# Nanobody substitutions against a DUF5678 domain-containing protein

The target is a DUF5678 domain-containing protein.

Target sequence: MEKIKMPKAFWEDMKWGEEHYSELVKKYRDQWVAIVNKKVVAAGKSLRNTEIEAERKTNKNKELIPVIFVEGAPSILRC

Starting nanobody, numbered sequentially along the chain: DVQLQASGGGSVQAGGSLRLSCVASQNISSFRLMGWYRQVPGSQRERVALIGKRLIGYAGSVEGRFTISRDNAKNSIYLQMNNLKPEDSAVYYCRADLDRSYWGQGTQVTVSS

Co-folded model of the target and the binder:
């Protein structure tokens, strides 16, 4: 399966998710969130269902929609 | 709790090449997105390259010169850096998924003119 060049919008939505991660944790703790046009368009406990919902709501191919997991409790100490 | 160890940095002359490696403490086959970032002192970390299940992307400043790759059997991603320039000098970090993963120590790349 050949790799597809990441669209600029995908790159920008990933950046938005990283920059707003603290806010995402408050609302979406321990959930997958799909981000399109710098907005959460779908969220849930199931990656597959979140991808499907995001695809249906946006008419974008799910592979071109960034979906990230919002971890409520970050990893512990680096010793 | 994913721990990542970046290595392969060093000093090279401009025009040279380096290959960075990043080994994960866990099986990476389930990770949707992994990537390389870099940071010079006093600046924010810059996203250099991302690789997902089907997607691959590069910062404009490195496109055509750097190649990211993924080897699930070795729990590793790589960054082949060709035609290096002094402005590529930085500490390079790898990251898995967009959670709040720790960045680890990174690996220093120094390119002399």

Every structure and every effect on binding described here came from computation, and none was measured.

## 1. Leu33→Lys

Leu33, in CDR1 of the starting reference, rested against the target's helical Met14. Predicted affinity fell with lysine. The mutant could not be placed reliably on the target, so its contacts were unknown, but a charged group probably suited this nonpolar spot poorly.

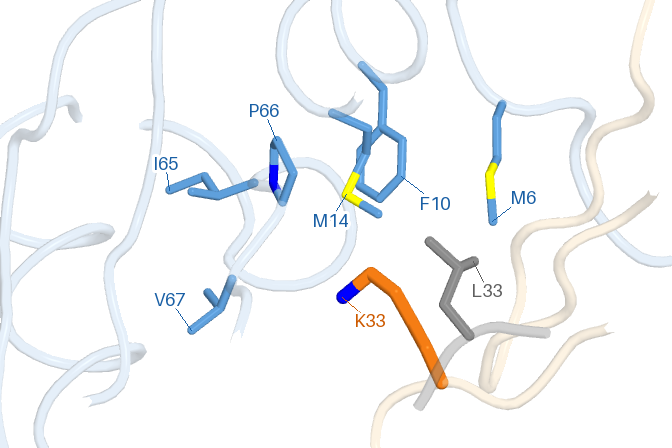
Leu33→Lys near target Met6, Phe10, Met14 and Val67, with the old side chain gray, the new one orange and target residues blue. Each close-up shows one of several predicted models, with close polar atoms joined by dashes; the text follows the consensus of the predictions, so the two can differ.

## 2. Arg100→Tyr

Arg100 in CDR3 lay against target Tyr21. The substitution was predicted to be neutral and was not kept. Tyrosine only grazed target Ser75, suggesting that the arginine's contact had contributed little.

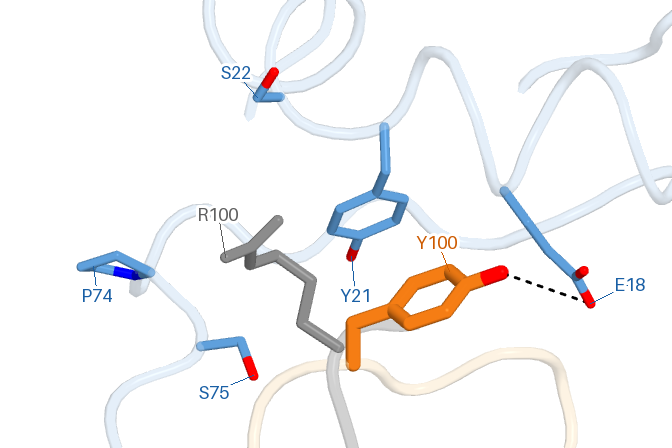
Arg100→Tyr with target Glu18, Tyr21, Ser22, Pro74 and Ser75.

## 3. Arg32→Leu

In CDR1, Arg32 leaned on target Leu47 and formed a salt bridge with target Glu51. Leucine was predicted to destabilize the complex, and Arg32 stayed. No dependable binding geometry emerged. Leucine can make nonpolar contact but cannot pair with a carboxylate, which may explain the loss.

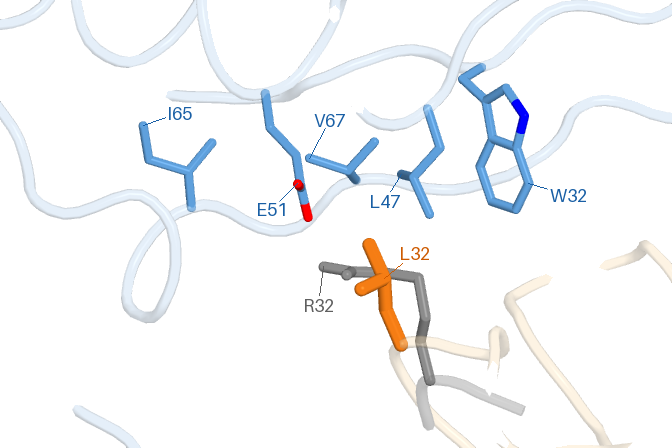
Arg32→Leu with target Trp32, Leu47, Glu51, Ile65 and Val67.

## 4. Ser30→Asn

Ser30 in CDR1 had no consistent contact with the target. Predicted affinity was essentially unchanged, as was the reference. Asparagine found no steady partner either, although nearby Arg32 gained a hydrogen bond to the backbone of target Val67.

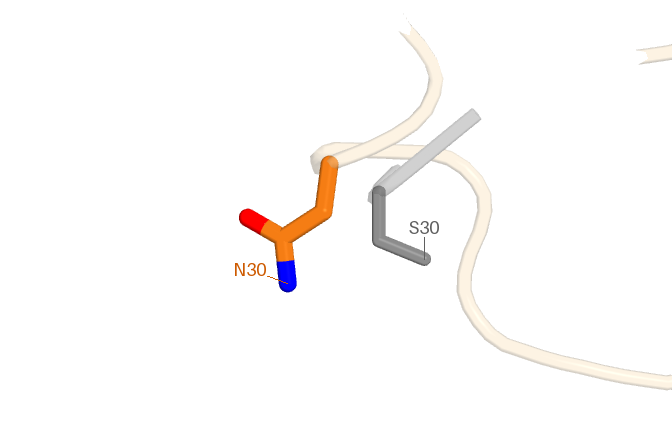
Ser30→Asn, with no target residue close enough to draw.

## 5. Gly52→Thr

Gly52 in CDR2 just brushed target Lys3. With threonine, predicted affinity rose sharply, and this mutant became the reference. The new side chain settled against the target's helical Phe10. It may have filled space that glycine left empty, or restrained the CDR2 backbone, since threonine allows far fewer conformations.

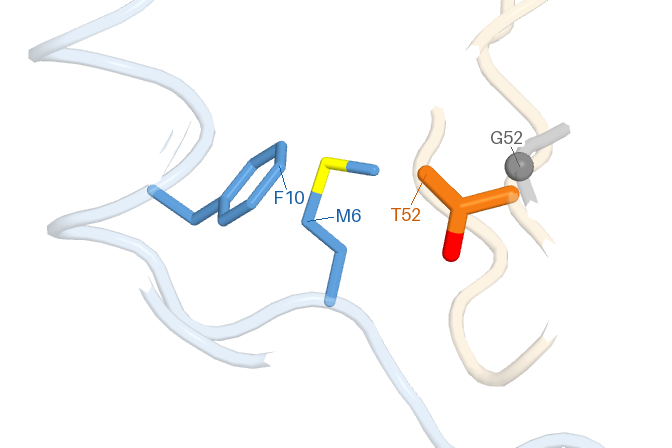
Gly52→Thr with target Met6 and Phe10.

## 6. Arg54→Lys + Leu55→Ala

In CDR2, Arg54 made a salt bridge with target Glu63 and a backbone hydrogen bond with target Ile4. Leu55 nestled among target Ile4, Met6, Pro7, Phe10 and Leu64. The pair was predicted to be deleterious and was dropped.

Lys54 kept the backbone bond but lost the salt bridge, while Ala55 reached only Ile4 and Met6. Either the missing charge pair or the reduced hydrophobic burial could have been responsible.

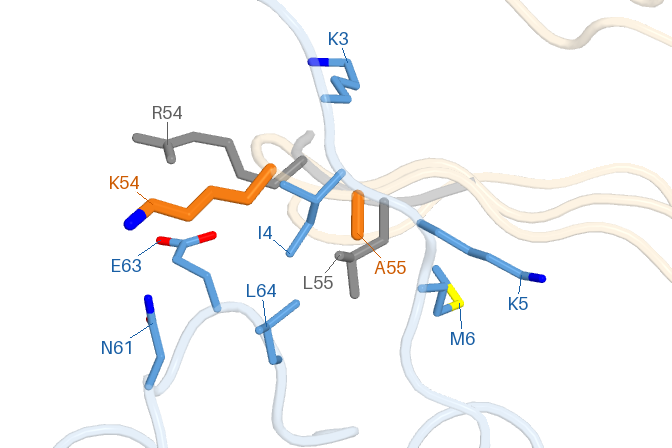
Arg54→Lys + Leu55→Ala with target residues including Ile4, Met6, Glu63 and Leu64.

## 7. Asp99→Glu

Asp99 in CDR3 sat near the like charge of target Glu71. Lengthening it was predicted to be neutral, so the reference stood. Glu99 skimmed target Trp32 and Phe69, apparently trading one unhelpful position for another. Binder Thr52 lost its close contact with target Phe10, hinting that this contact alone did not explain threonine's benefit.

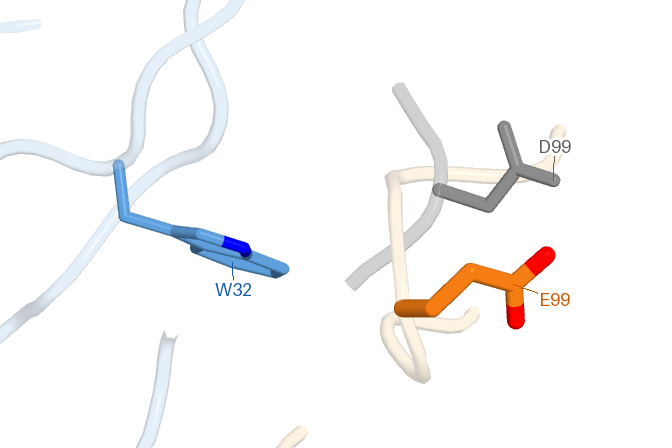
Asp99→Glu beside target Trp32, with the old binder overlaid on the new pose.

## 8. Ile56→Leu + Asp97→Trp

Ile56 in CDR2 lay against target Lys3 and hydrogen-bonded, backbone to backbone, with target Ile4 and Met6. Asp97 in CDR3 had no steady partner. Predicted affinity held about level, and neither substitution was retained.

Leu56 preserved the isoleucine's interactions, and Trp97 reached target Met14 and Ile68. Binder Arg100 gained contact with target Phe69, while Thr52 eased away from target Phe10. The added nonpolar contact brought no net gain, though opposing effects could have cancelled.

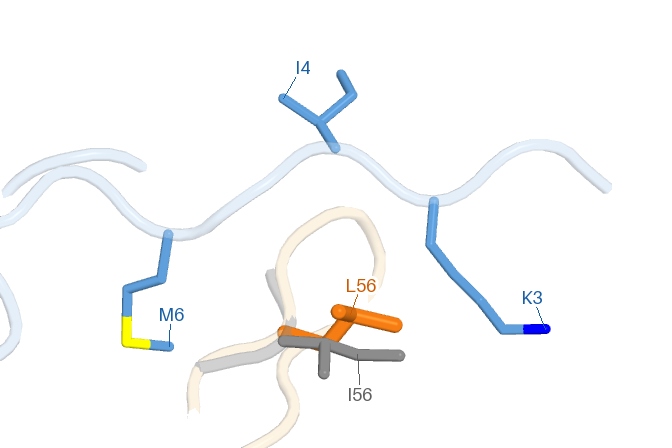
Ile56→Leu with target Lys3, Ile4 and Met6.

## 9. Phe31→Met + Ser101→Thr

Phe31 in CDR1 made no consistent target contact, and Ser101 in CDR3 lightly touched target Glu71 and Pro74. Together the substitutions were predicted to stabilize the complex, and both entered the reference.

Met31 remained unengaged, and Thr101 only brushed target Glu71 and Ser75. Elsewhere, binder Ala59 met target Trp11, Arg100 met target Phe69, Asp99 no longer crowded target Glu71, and Thr52 loosened from target Phe10. A small repositioning may have produced the gain, which could not be assigned to either substitution.

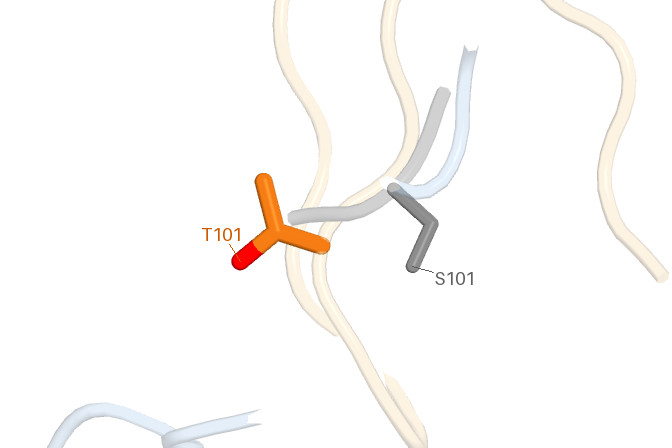
Ser101→Thr, with the old binder overlaid on the new pose and no target residue close enough to draw.

## 10. Ala59→Tyr

Ala59 in CDR2 now sat against the target's helical Trp11. Predicted affinity fell with tyrosine, so alanine remained. Tyr59 still contacted Trp11, and binder Asp97 gained contact with target Trp32. The contacts did not explain the decline, though the ring may have been too bulky for a space that a methyl group suited.

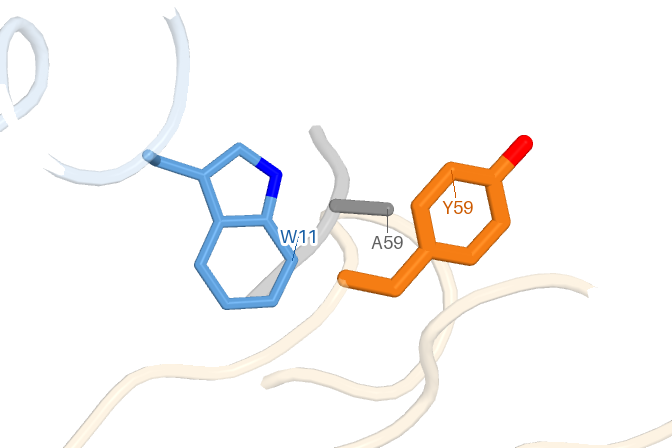
Ala59→Tyr beside target Trp11.

## 11. Asp99→Gly

In this reference, Asp99 made only glancing contact with target Trp32 and Phe69, both on strands. Removing its side chain was predicted to be beneficial, and Gly99 was carried forward.

Glycine touched the same residues just as lightly, but binder Thr101 gained a backbone hydrogen bond to target Glu71, while Arg100 left target Phe69. Glycine's flexibility may have let CDR3 settle better, and it also removed a negative charge that glutamate had preserved.

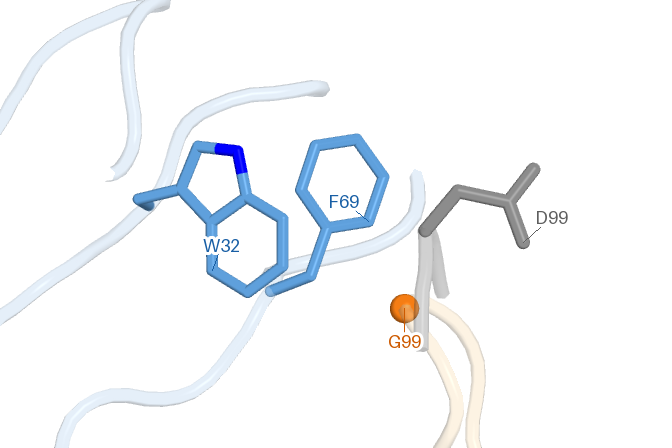
Asp99→Gly with target Trp32 and Phe69.

## 12. Tyr58→Phe

Tyr58 in CDR2 grazed target Trp11. The substitution left predicted affinity about where it was and was not adopted. Phenylalanine made the same marginal contact, so the hydroxyl appeared to matter little.

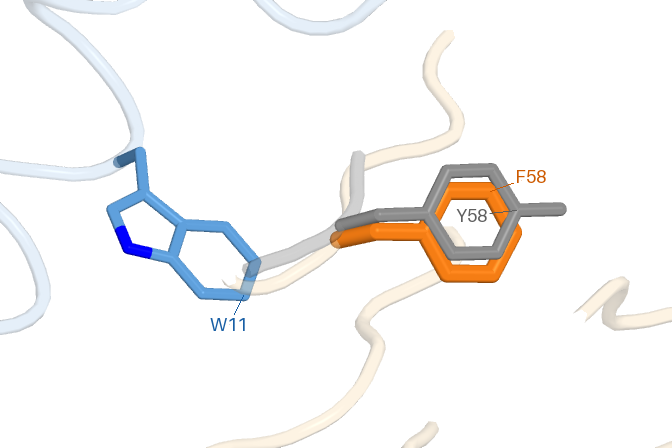
Tyr58→Phe beside target Trp11.

## 13. Ile56→Thr

Ile56 still flanked target Lys3 while its backbone paired with target Ile4 and Met6. Threonine was predicted to be deleterious, and isoleucine was kept.

The local contacts survived, but binder Arg45 lost contact with target Cys79, and Thr101 lost its bond to target Glu71. A smaller, polar side chain may have covered the aliphatic stem of Lys3 less well, consistent with the tolerance of leucine in mutant 8.

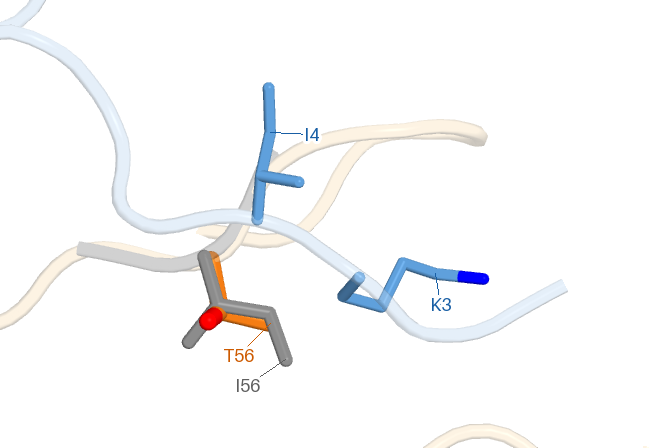
Ile56→Thr with target Lys3 and Ile4.

## 14. Leu50→Phe

Leu50 in CDR2 fitted among target Met6, Trp11 and Met14. Phenylalanine was predicted to destabilize the complex severely and was discarded. It touched the same residues, while binder Arg47 came close to the like charge of target Lys15. The rigid ring was probably too large for this hydrophobic site and disturbed its neighbours.

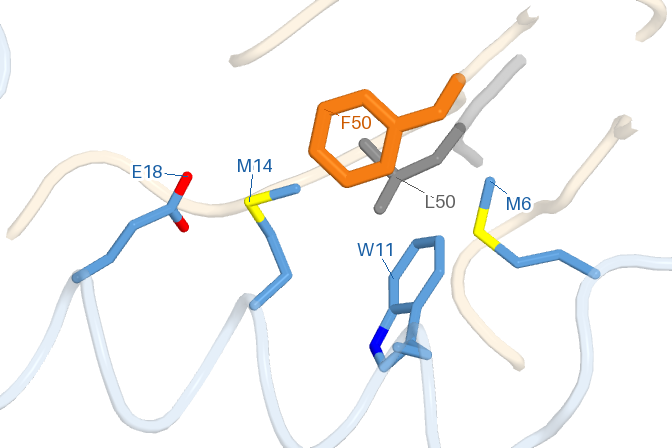
Leu50→Phe with target Met6, Trp11, Met14 and Glu18.

## 15. Lys53→Pro

Lys53 in CDR2 made a backbone hydrogen bond with target Lys3. Proline lowered predicted affinity, leaving the reference as it was. That bond persisted, but the binder's Arg45 and Thr101 lost their links to target Cys79 and Glu71, respectively. No local contact accounted for the result, although proline may have strained the loop.

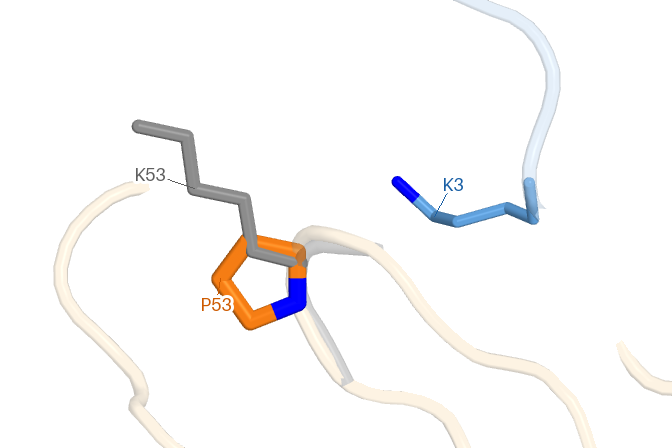
Lys53→Pro beside target Lys3.

## 16. Thr52→Val + Gly57→Tyr

In CDR2, Thr52 lightly touched target Lys3, Met6 and Phe10, and Gly57 skimmed target Met6 and Trp11. Predicted affinity fell steeply, and the pair was rejected.

The mutant had no trustworthy modelled arrangement on the target. Valine resembles threonine in size, so crowding by tyrosine was a plausible cause, but loss of the threonine hydroxyl could not be excluded.

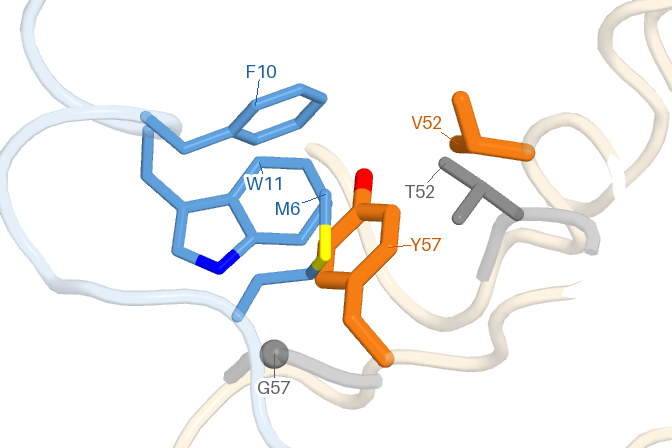
Thr52→Val + Gly57→Tyr with target Met6, Phe10 and Trp11.

## 17. Arg54→Lys + Leu55→Tyr

Arg54 again held its salt bridge to target Glu63, beside Leu55 in the hydrophobic cluster of target Ile4, Met6, Pro7, Phe10 and Leu64. This combination was predicted to be strongly deleterious and was not kept.

Lys54 retained the backbone bond to Ile4 but again lacked the salt bridge. Tyr55 contacted Glu63 and no longer Phe10, and contacts shifted around binder Arg32, Ala59 and Arg100. The larger, more polar ring may have fitted the cluster badly, though its effect could not be separated from the lysine's.

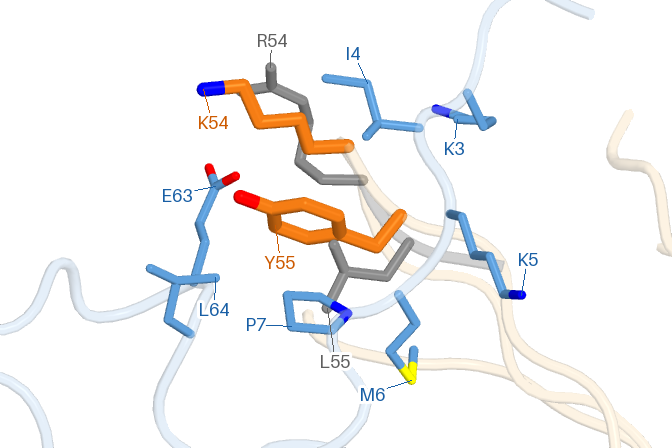
Arg54→Lys + Leu55→Tyr with target residues including Ile4, Met6, Pro7, Glu63 and Leu64.

## 18. Leu50→Tyr

Leu50 remained lodged among target Met6, Trp11 and Met14. Tyrosine caused a large fall in predicted affinity, so leucine stayed.

Tyr50 kept those neighbours and added a hydrogen bond to target Glu18. Binder Arg47 gained a salt bridge with target Glu19, while Arg45 lost target Cys79. As with phenylalanine, the ring probably overfilled the site, and the new polar interactions did not compensate.

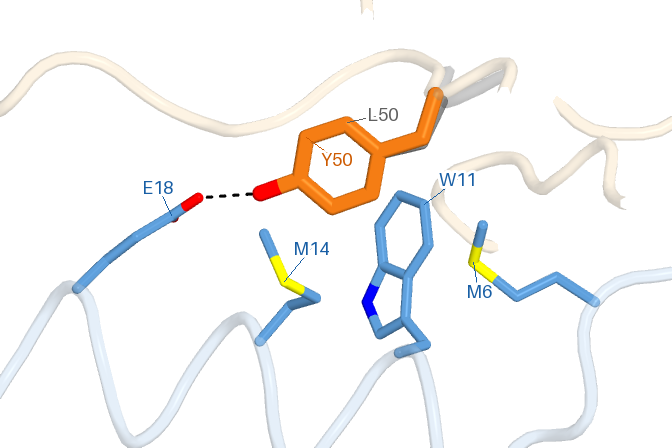
Leu50→Tyr with target Met6, Trp11, Met14 and Glu18.

## 19. Gly99→His

Gly99 lay at the fringe of target Trp32 and Phe69. Histidine was predicted to destabilize the complex and was not retained.

It touched those aromatics no more closely. Binder Arg100 regained target Phe69, but Thr101 lost its bond to target Glu71, and Arg45 and Ala59 parted from target Cys79 and Trp11, respectively. Since glycine also outperformed aspartate, flexibility or small size seemed more important here than simply avoiding a negative charge.

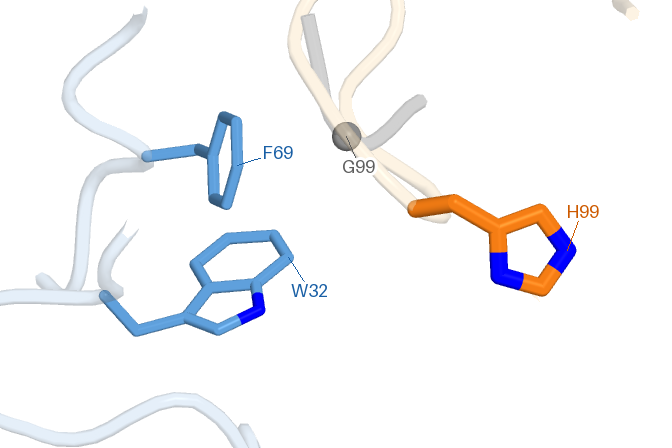
Gly99→His with target Trp32 and Phe69.

## The best design and what the target favors

The best design was mutant 11, which carried Phe31→Met + Gly52→Thr + Asp99→Gly + Ser101→Thr. Its predicted affinity was far above that of the start, and its interface was modelled with confidence.

Final sequence: DVQLQASGGGSVQAGGSLRLSCVASQNISSMRLMGWYRQVPGSQRERVALITKRLIGYAGSVEGRFTISRDNAKNSIYLQMNNLKPEDSAVYYCRADLGRTYWGQGTQVTVSS

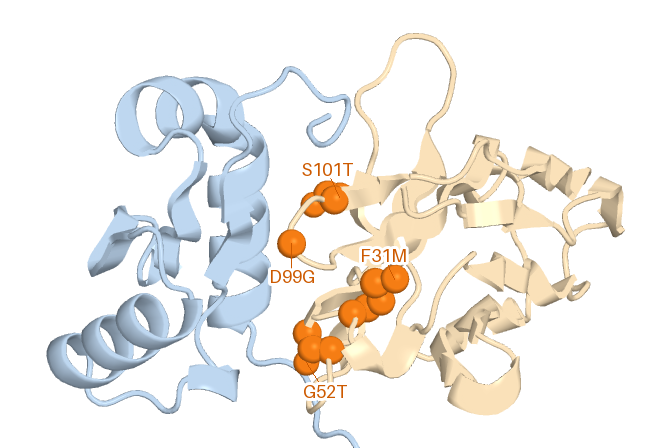
The final complex, with the target pale blue, the binder pale orange and side chains that differ from the start as orange spheres.

The predictions favored a CDR2 that paired, through the backbones of binder Arg54 and Ile56, with target Ile4 and Met6 and covered the adjoining hydrophobic surface with moderately sized side chains. That meant leucine at binder positions 50 and 55, an aliphatic residue at 56, threonine at 52, and small residues at 59 and probably 57. In CDR1, Leu33 supplied nonpolar contact with target Met14.

Around that core, the models favored binder arginines facing target glutamates: Arg32 with Glu51, Arg54 with Glu63, and Arg100 with Glu71. Target Glu18 engaged binder Arg47, Arg95 and Tyr37, and binder Glu63 paired with target Lys5. Among these, only Arg32 had support from a single substitution, and Arg100 had been replaceable in the starting design. CDR3 did best with glycine at 99, accompanied by a backbone bond from Thr101 to target Glu71.

The predictions argued against aromatic rings at binder positions 50 and 59 and, less certainly, at 55 and 57. They also disfavored lysine at 33, proline at 53, threonine at 56 and histidine at 99. Extra contacts alone were a poor guide, and the favored side chains appeared to be those that fitted the available space.